The starting design is a 123-residue nanobody modelled against the 50S ribosomal protein L7ae from Bacillota. Its CDR loops and part of its framework lie across one helix of the target.

Target sequence: MFLEEVKNGAPTVVGVKQTQKALVKETARGVIVAMDASDHITGPVRALCGIHQVPVETVPTMQELGKACGIHVGAAVAAVLETR

Starting design: EVQLVESGGGLVQPGGSLTLSCAASGFTDEPIFMAWYRQAPGKKRELVAGIDSGGDPIYMDSVKGRFTISRDNAKNSVYLQMNSLRAEDTAVYYCATADVGGGPISYNYQALWGQGTLVTVSS

A model of the two together, with the target as the first chain:
Amino acid sequence: MFLEEVKNGAPTVVGVKQTQKALVKETARGVIVAMDASDHITGPVRALCGIHQVPVETVPTMQELGKACGIHVGAAVAAVLETR
Amino acid sequence: EVQLVESGGGLVQPGGSLTLSCAASGFTDEPIFMAWYRQAPGKKRELVAGIDSGGDPIYMDSVKGRFTISRDNAKNSVYLQMNSLRAEDTAVYYCATADVGGGPISYNYQALWGQGTLVTVSS
Repeated sequence: MFLEEVKNGAPTVVGVKQTQKALVKETARGVIVAMDASDHITGPVRALCGIHQVPVETVPTMQELGKACGIHVGAAVAAVLETR
Repeated sequence: EVQLVESGGGLVQPGGSLTLSCAASGFTDEPIFMAWYRQAPGKKRELVAGIDSGGDPIYMDSVKGRFTISRDNAKNSVYLQMNSLRAEDTAVYYCATADVGGGPISYNYQALWGQGTLVTVSS
């Protein structure tokens, strides 16, 4: 699961803009989306995942995703990067 | 039936301009995100620009300041204004979206592609 990889220190970017950049550069292995984030916020990221064939996993809340990523705020999305 | 139809490609000199259009039809709701991709011979397909339903654009770095993506929700159409064209912009340009996934709450969107329109930049 990508969430467990993030908790274990896998290379990760957080937020819509950084996740979009990783998807465009094809450096994302997977994307995590918080279920309580607005579809308006997560939709463009999910669309890019579909186009680039990047798997999407969910977590219940933005607070849970933010905590997993080691930040003090909620996160709507995060990308797990290709190693190196 | 959901369709994306591109138009506006052609031959243009370096420094010239073109406007690409993408008409979307058959959607029950307006697509959350629409984008232009391009594929040059021998290269993989790459994002050029994307725009969400609220009009928020993204661009690849090499086209920032030269290309402008826009959206007309009334016509369900997306446009790419290409200025200051260079030989390296030569490619087949595709319109794409990915919000036609299955089920009422889908996190795994399926990609939909148009047929492509050829842009050639040559002196």

Residues are numbered sequentially along each chain, not by an antibody scheme. The nanobody's I32, F33, D52 and A98 cover the target helix at G43, P44, A47 and L48, while its Y107 and Y109 reach R46. At the helix's end, target I51 sits among binder Y37, A111 and W113, and nearby binder K44 forms a salt bridge with target E26.

All structures and binding outcomes here are computer predictions, not measurements. Each variant is compared with the parent sequence, the best design so far.

## Variant 1: D52S, Y107G

Binder D52 rests on target P44, and binder Y107 on target R46 and T58. Shrinking both is predicted to be harmless but no improvement, so the parent sequence stays. S52 and G107 only graze P44 and R46, and the K44 salt bridge disappears, suggesting that these contacts are dispensable here.

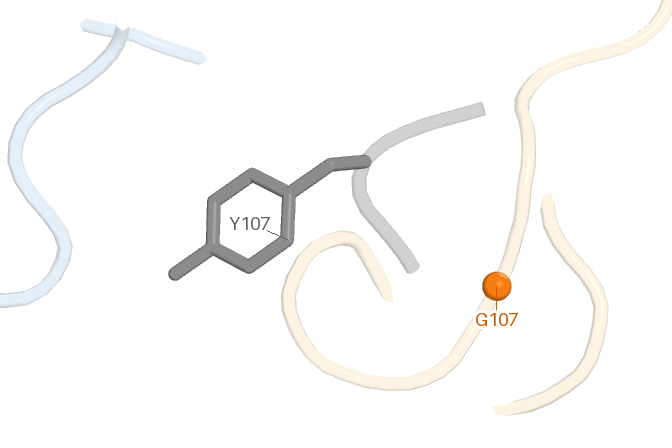
Y107G, with the old binder overlaid on the new pose, is shown with old in gray and new in orange; target residues, blue elsewhere, are too distant to appear. Here and below, any dashes link polar atoms that lie close in one sampled model; the description keeps to bonds found in a majority of the models.

## Variant 2: I32E, N108Q

I32 lies against target G43 and P44, while N108 brushes target V56. This variant scores above the parent sequence and replaces it. E32 keeps the G43 contact, and Q108 meets target P55 and V56, hydrogen bonding to the backbone of V54 and V56. Glutamine's longer reach may help, though neither mutation is tested alone.

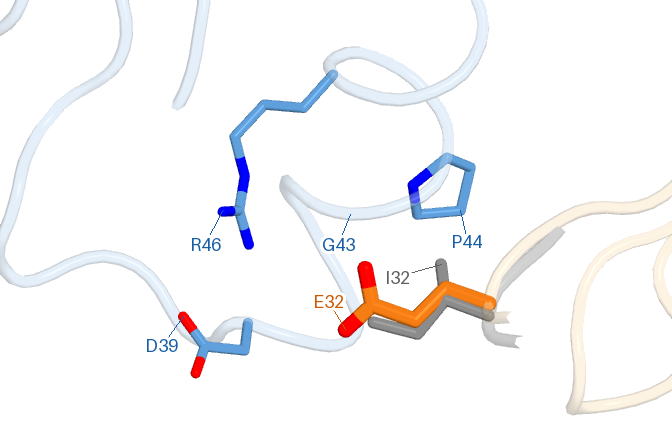
I32E is shown with target D39, G43, P44 and R46.

## Variant 3: E30P, S53Y, S106N, Q108T

E30 has no lasting contact, S53 and S106 skim target H40 and R46 respectively, and Q108 makes its backbone bonds. The mutations are predicted to be helpful, and all are carried forward.

Y53 now lies against H40, which also gains a hydrogen bond from binder E32, and binder V100 reaches R46. P30 and T108 stay clear of the target, and N106 grazes its V56. The gains around H40 plausibly offset the loss of Q108's bonds and some packing by binder Y107 and Y109.

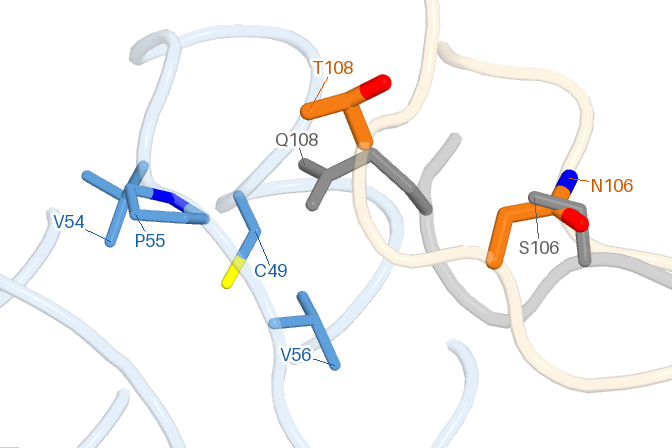
Q108T and S106N appear with target C49, V54, P55 and V56.

## Variant 4: E32P, A111G

E32 hydrogen bonds to target H40, and A111 touches target I51. The pair is expected to hurt and is dropped. P32 sits on target G43 and P44 without the H40 bond, and binder F33 loses target A47. A new backbone bond from G111 to target G50 apparently cannot compensate.

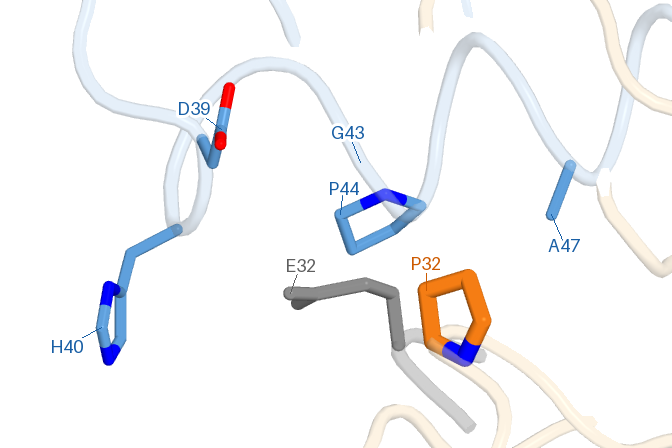
E32P is shown near target H40, G43, P44 and A47.

## Variant 5: I58R, Y109F

I58 lightly touches target K17, Q20 and V24, while Y109 contacts target V56 and hydrogen bonds to R46. The variant scores far below the parent sequence, which is retained. No reliable binding arrangement emerges. Losing the tyrosine hydroxyl could be responsible, as could a positive charge near K17.

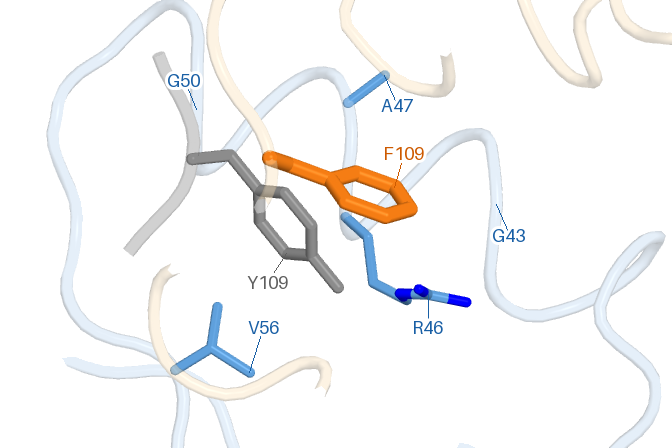
Y109F appears with target R46, A47, G50 and V56.

## Variant 6: D52S, A96E

D52 contacts target P44, and A96 lies against target I51. These mutations are predicted to be very harmful and are discarded. The nanobody cannot be placed with confidence. Since D52S is tolerated in variant 1, suspicion falls on the larger, charged glutamate beside hydrophobic I51.

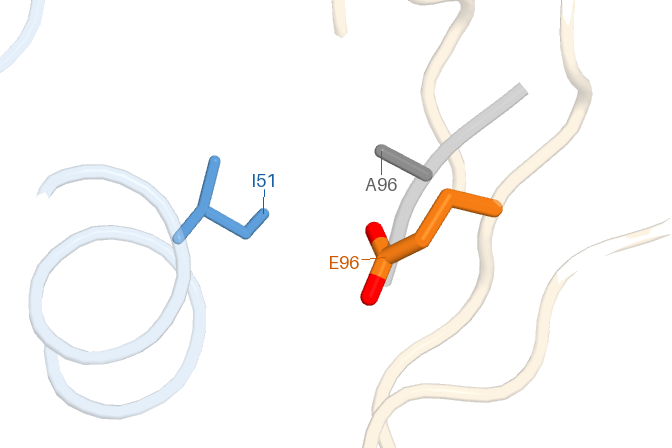
A96E is shown beside target I51.

## Variant 7: E32H, I58S

E32 engages target H40 and G43, whereas I58 is peripheral, near target V24. The result scores far below the parent sequence and is not kept. H32 retains only G43, S58 has no steady contact, and binder Y53 also leaves H40. Weaker engagement of H40 is a likely cause, although I58S may contribute.

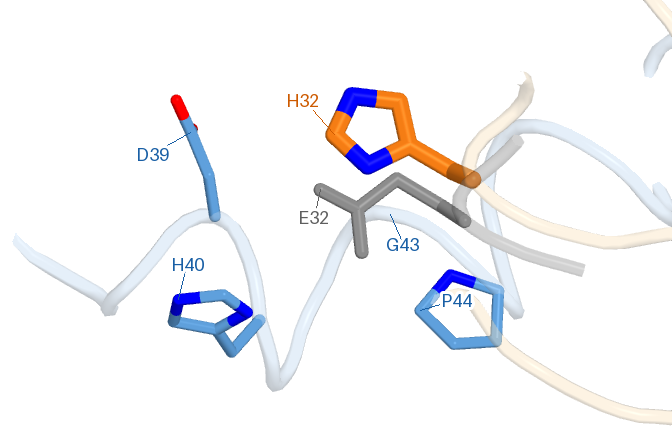
E32H appears with target D39, H40, G43 and P44.

## Variant 8: E32G, V100L, I105D, Y107L

E32 bonds to target H40, V100 and I105 contact target R46, and Y107 runs along target P55 to E57. Replacing them is expected to hurt greatly, so the parent sequence stands. G32 and D105 lose contact, L100 only skims R46, and L107 moves to target T58. Losses at both H40 and R46 probably add up.

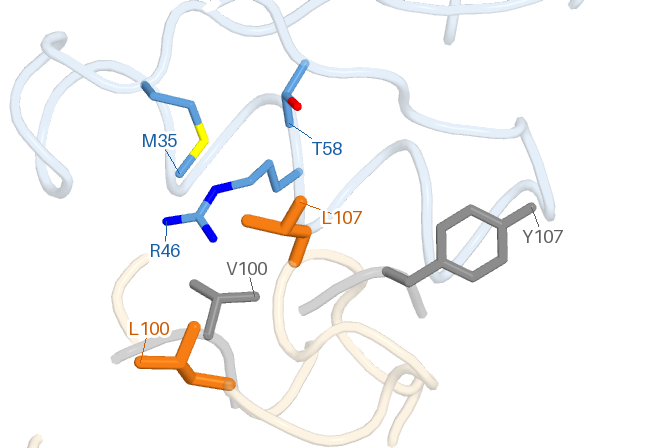
Y107L and V100L are shown with target M35, R46 and T58, with the old binder overlaid on the new pose.

## Variant 9: E32Y, F33L, A98K, V100E

The original residues line the target helix from H40 to L48, with F33, A98 and V100 converging on target A47. The set is predicted to be very harmful and is rejected. No dependable pose remains to explain why, but long, charged side chains seem ill suited to the nonpolar surface around A47.

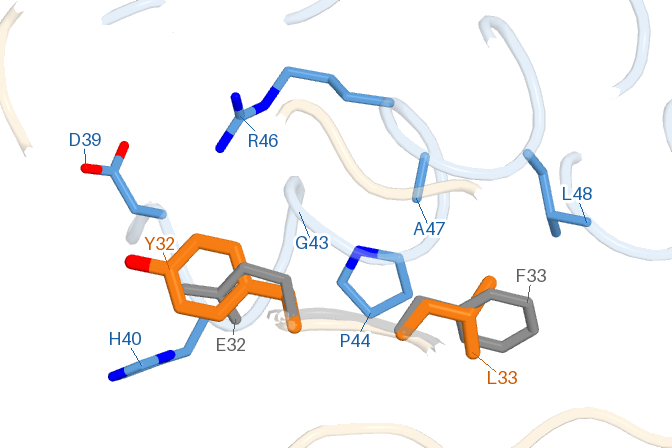
F33L and E32Y are overlaid on the earlier pose, near target H40, P44, A47 and L48.

## Variant 10: T97I, A111D

T97 grazes target I51, and A111 sits directly against it. Scoring far below the parent sequence, this variant is also dropped. Its placement is uncertain, but burying aspartate against isoleucine would plausibly be costly.

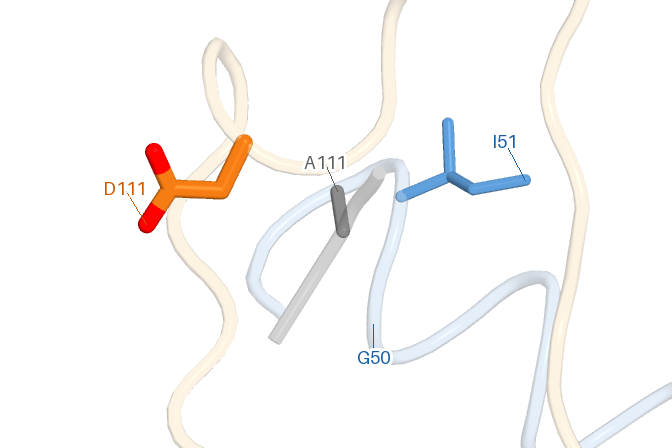
A111D is overlaid on the earlier pose beside target G50 and I51.

## Variant 11: V100R, A111L

V100 fits against target G43, R46 and A47, with its backbone bonded to R46, and A111 meets target I51. The mutations are expected to hurt badly and are not adopted. No convincing complex is predicted. Arginine may repel R46, and leucine may crowd I51.

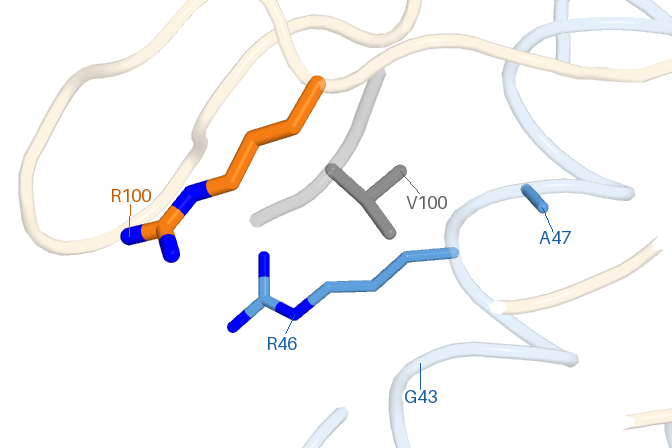
V100R is shown with target G43, R46 and A47.

## Variant 12: D52S, A98Q

D52 touches target P44, and A98 faces target A47. This pair scores far below the parent sequence, which stays. The pose is unresolved. Given the earlier tolerance of D52S, the likelier problem is that an alanine-to-alanine contact leaves no room for glutamine.

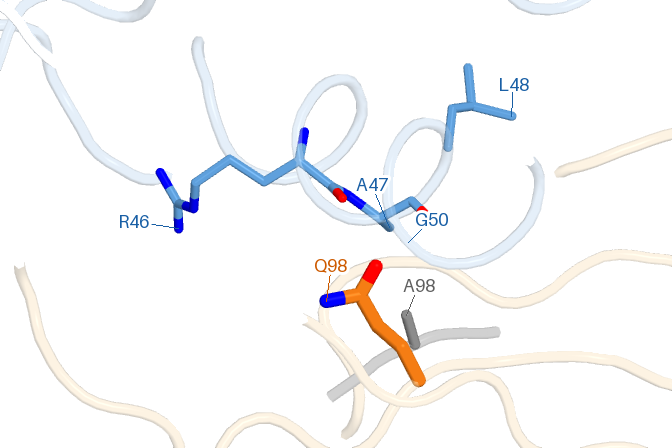
A98Q appears with target R46, A47, L48 and G50.

## Variant 13: E32H, A96V, A98S, Y107K

The original residues contact target H40, I51, A47 and V56, respectively. Together the mutations are predicted to be very harmful, and none is kept. V96 and S98 preserve their contacts, but H32 trades H40 for target D39, K107 disengages, and binder Y109 loses V56. These losses echo variant 7 and may explain the outcome.

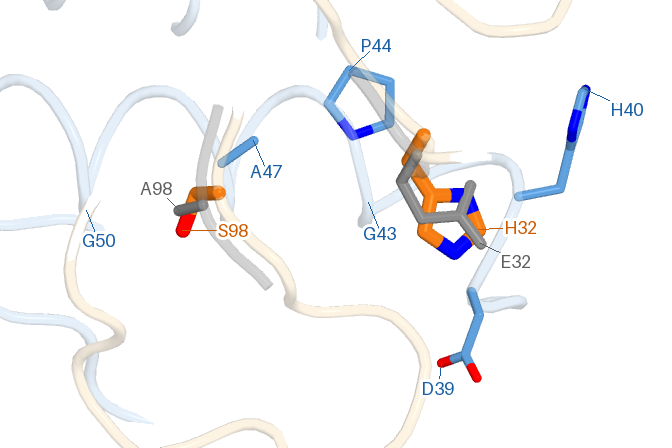
E32H and A98S are shown with target D39, H40, G43 and A47.

## Variant 14: T97R, I105E

T97 lies at the edge of target I51, while I105 rests on target R46 and T58. The changes are expected to hurt severely, leaving the parent sequence in place. Without a trustworthy pose, contacts cannot explain the result, but a negative charge near R46 evidently guarantees nothing.

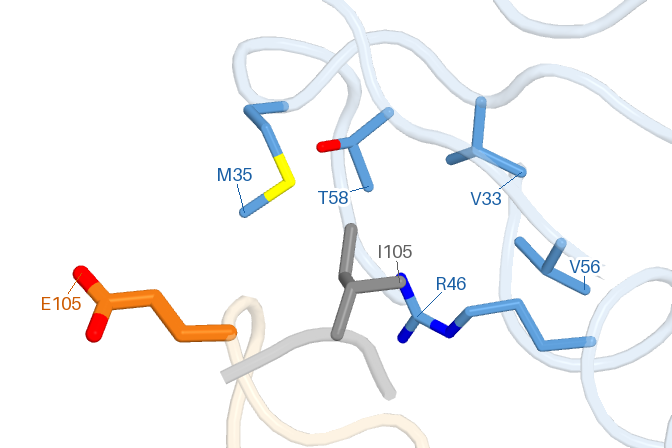
I105E appears with target V33, M35, R46, V56 and T58.

## Variant 15: D52S, D99Y, V100P, A111G

D52, V100 and A111 touch target P44, R46 and I51, respectively, and D99 has no regular partner. The variant scores below the parent sequence and is set aside.

The nanobody shifts, leaving Y99 and P100 out of contact and S52 and G111 only loosely engaged. Its N106 and Y107 gain hydrogen bonds to target R46 and M35, but its E32 and Y53 release target H40. Proline may be reshaping CDR3.

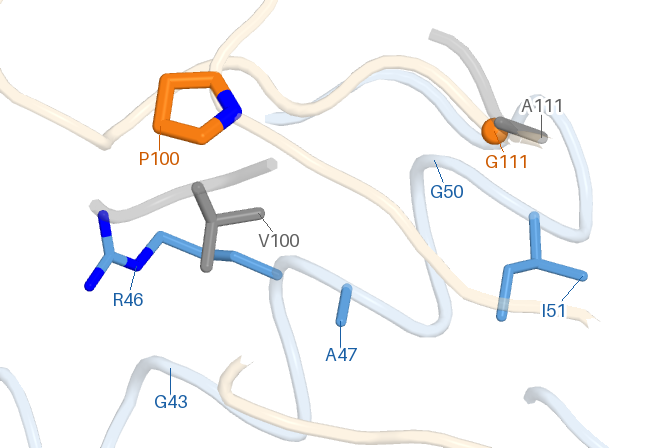
V100P and A111G are shown with target G43, R46, A47, G50 and I51.

## Variant 16: I58M, Y107G

I58 skims target K17, Q20 and V24. Y107 lies along target P55 to E57 and shares a backbone hydrogen bond with V56. The mutations are predicted to be helpful, and both are kept.

M58 just reaches V24, and G107 preserves the backbone bond, which needs no side chain. Binder P104 gains target V33 and M35, and the backbone of binder G103 bonds to target R46, although binder D56 loses its salt bridge to K17. Glycine may let CDR3 settle closer. Y107G brings no net gain in variant 1, however, so the surrounding sequence or I58M may matter.

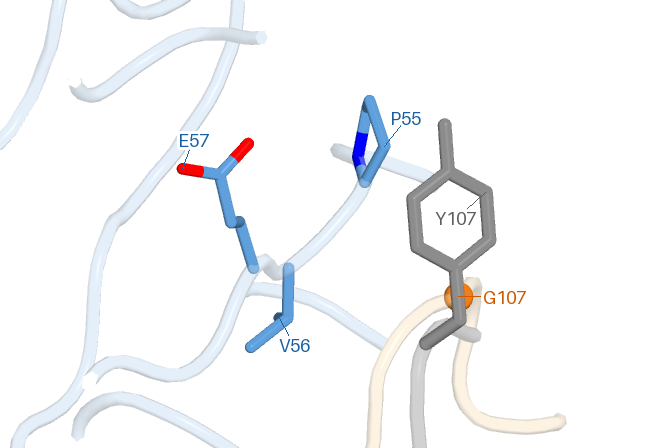
Y107G appears with target P55, V56 and E57.

## What this target wants

Variant 16 is the best design, with predicted binding far above that of the start. It carries E30P, I32E, S53Y, I58M, S106N, Y107G and N108T.

Final design: EVQLVESGGGLVQPGGSLTLSCAASGFTDPPEFMAWYRQAPGKKRELVAGIDYGGDPMYMDSVKGRFTISRDNAKNSVYLQMNSLRAEDTAVYYCATADVGGGPINGTYQALWGQGTLVTVSS

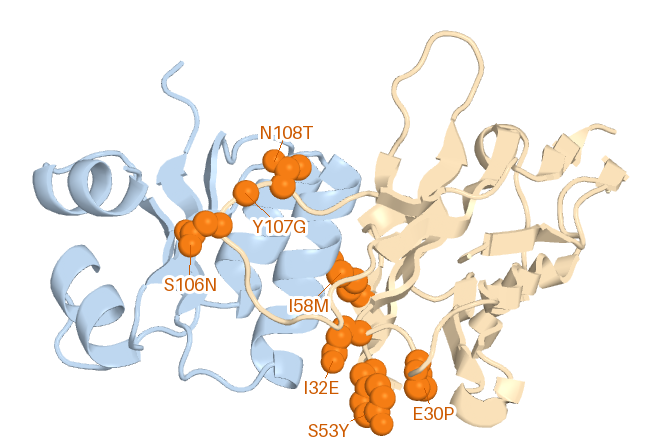
The final complex shows the target in pale blue and the binder in pale orange, with side chains changed from the start as orange spheres.

The predictions favor a close, largely nonpolar fit over the target helix: binder F33 on P44, A47 and L48, compact A98 and V100 at A47, and Y37, A96 and W113 around I51. Polar contacts flank this core. Target H40 is best served by glutamate at binder position 32 and tyrosine at 53. Target R46 takes hydrogen bonds from binder Y109 and the backbone of V100 and G103, while binder N106 and G107 bond to the target strand at T58 and V56.

Although every variant combines mutations, the predictions argue against large or charged side chains at binder positions 96, 98, 100 and 111, against acidic ones at 105, and against changes that loosen the hold on target H40 or R46.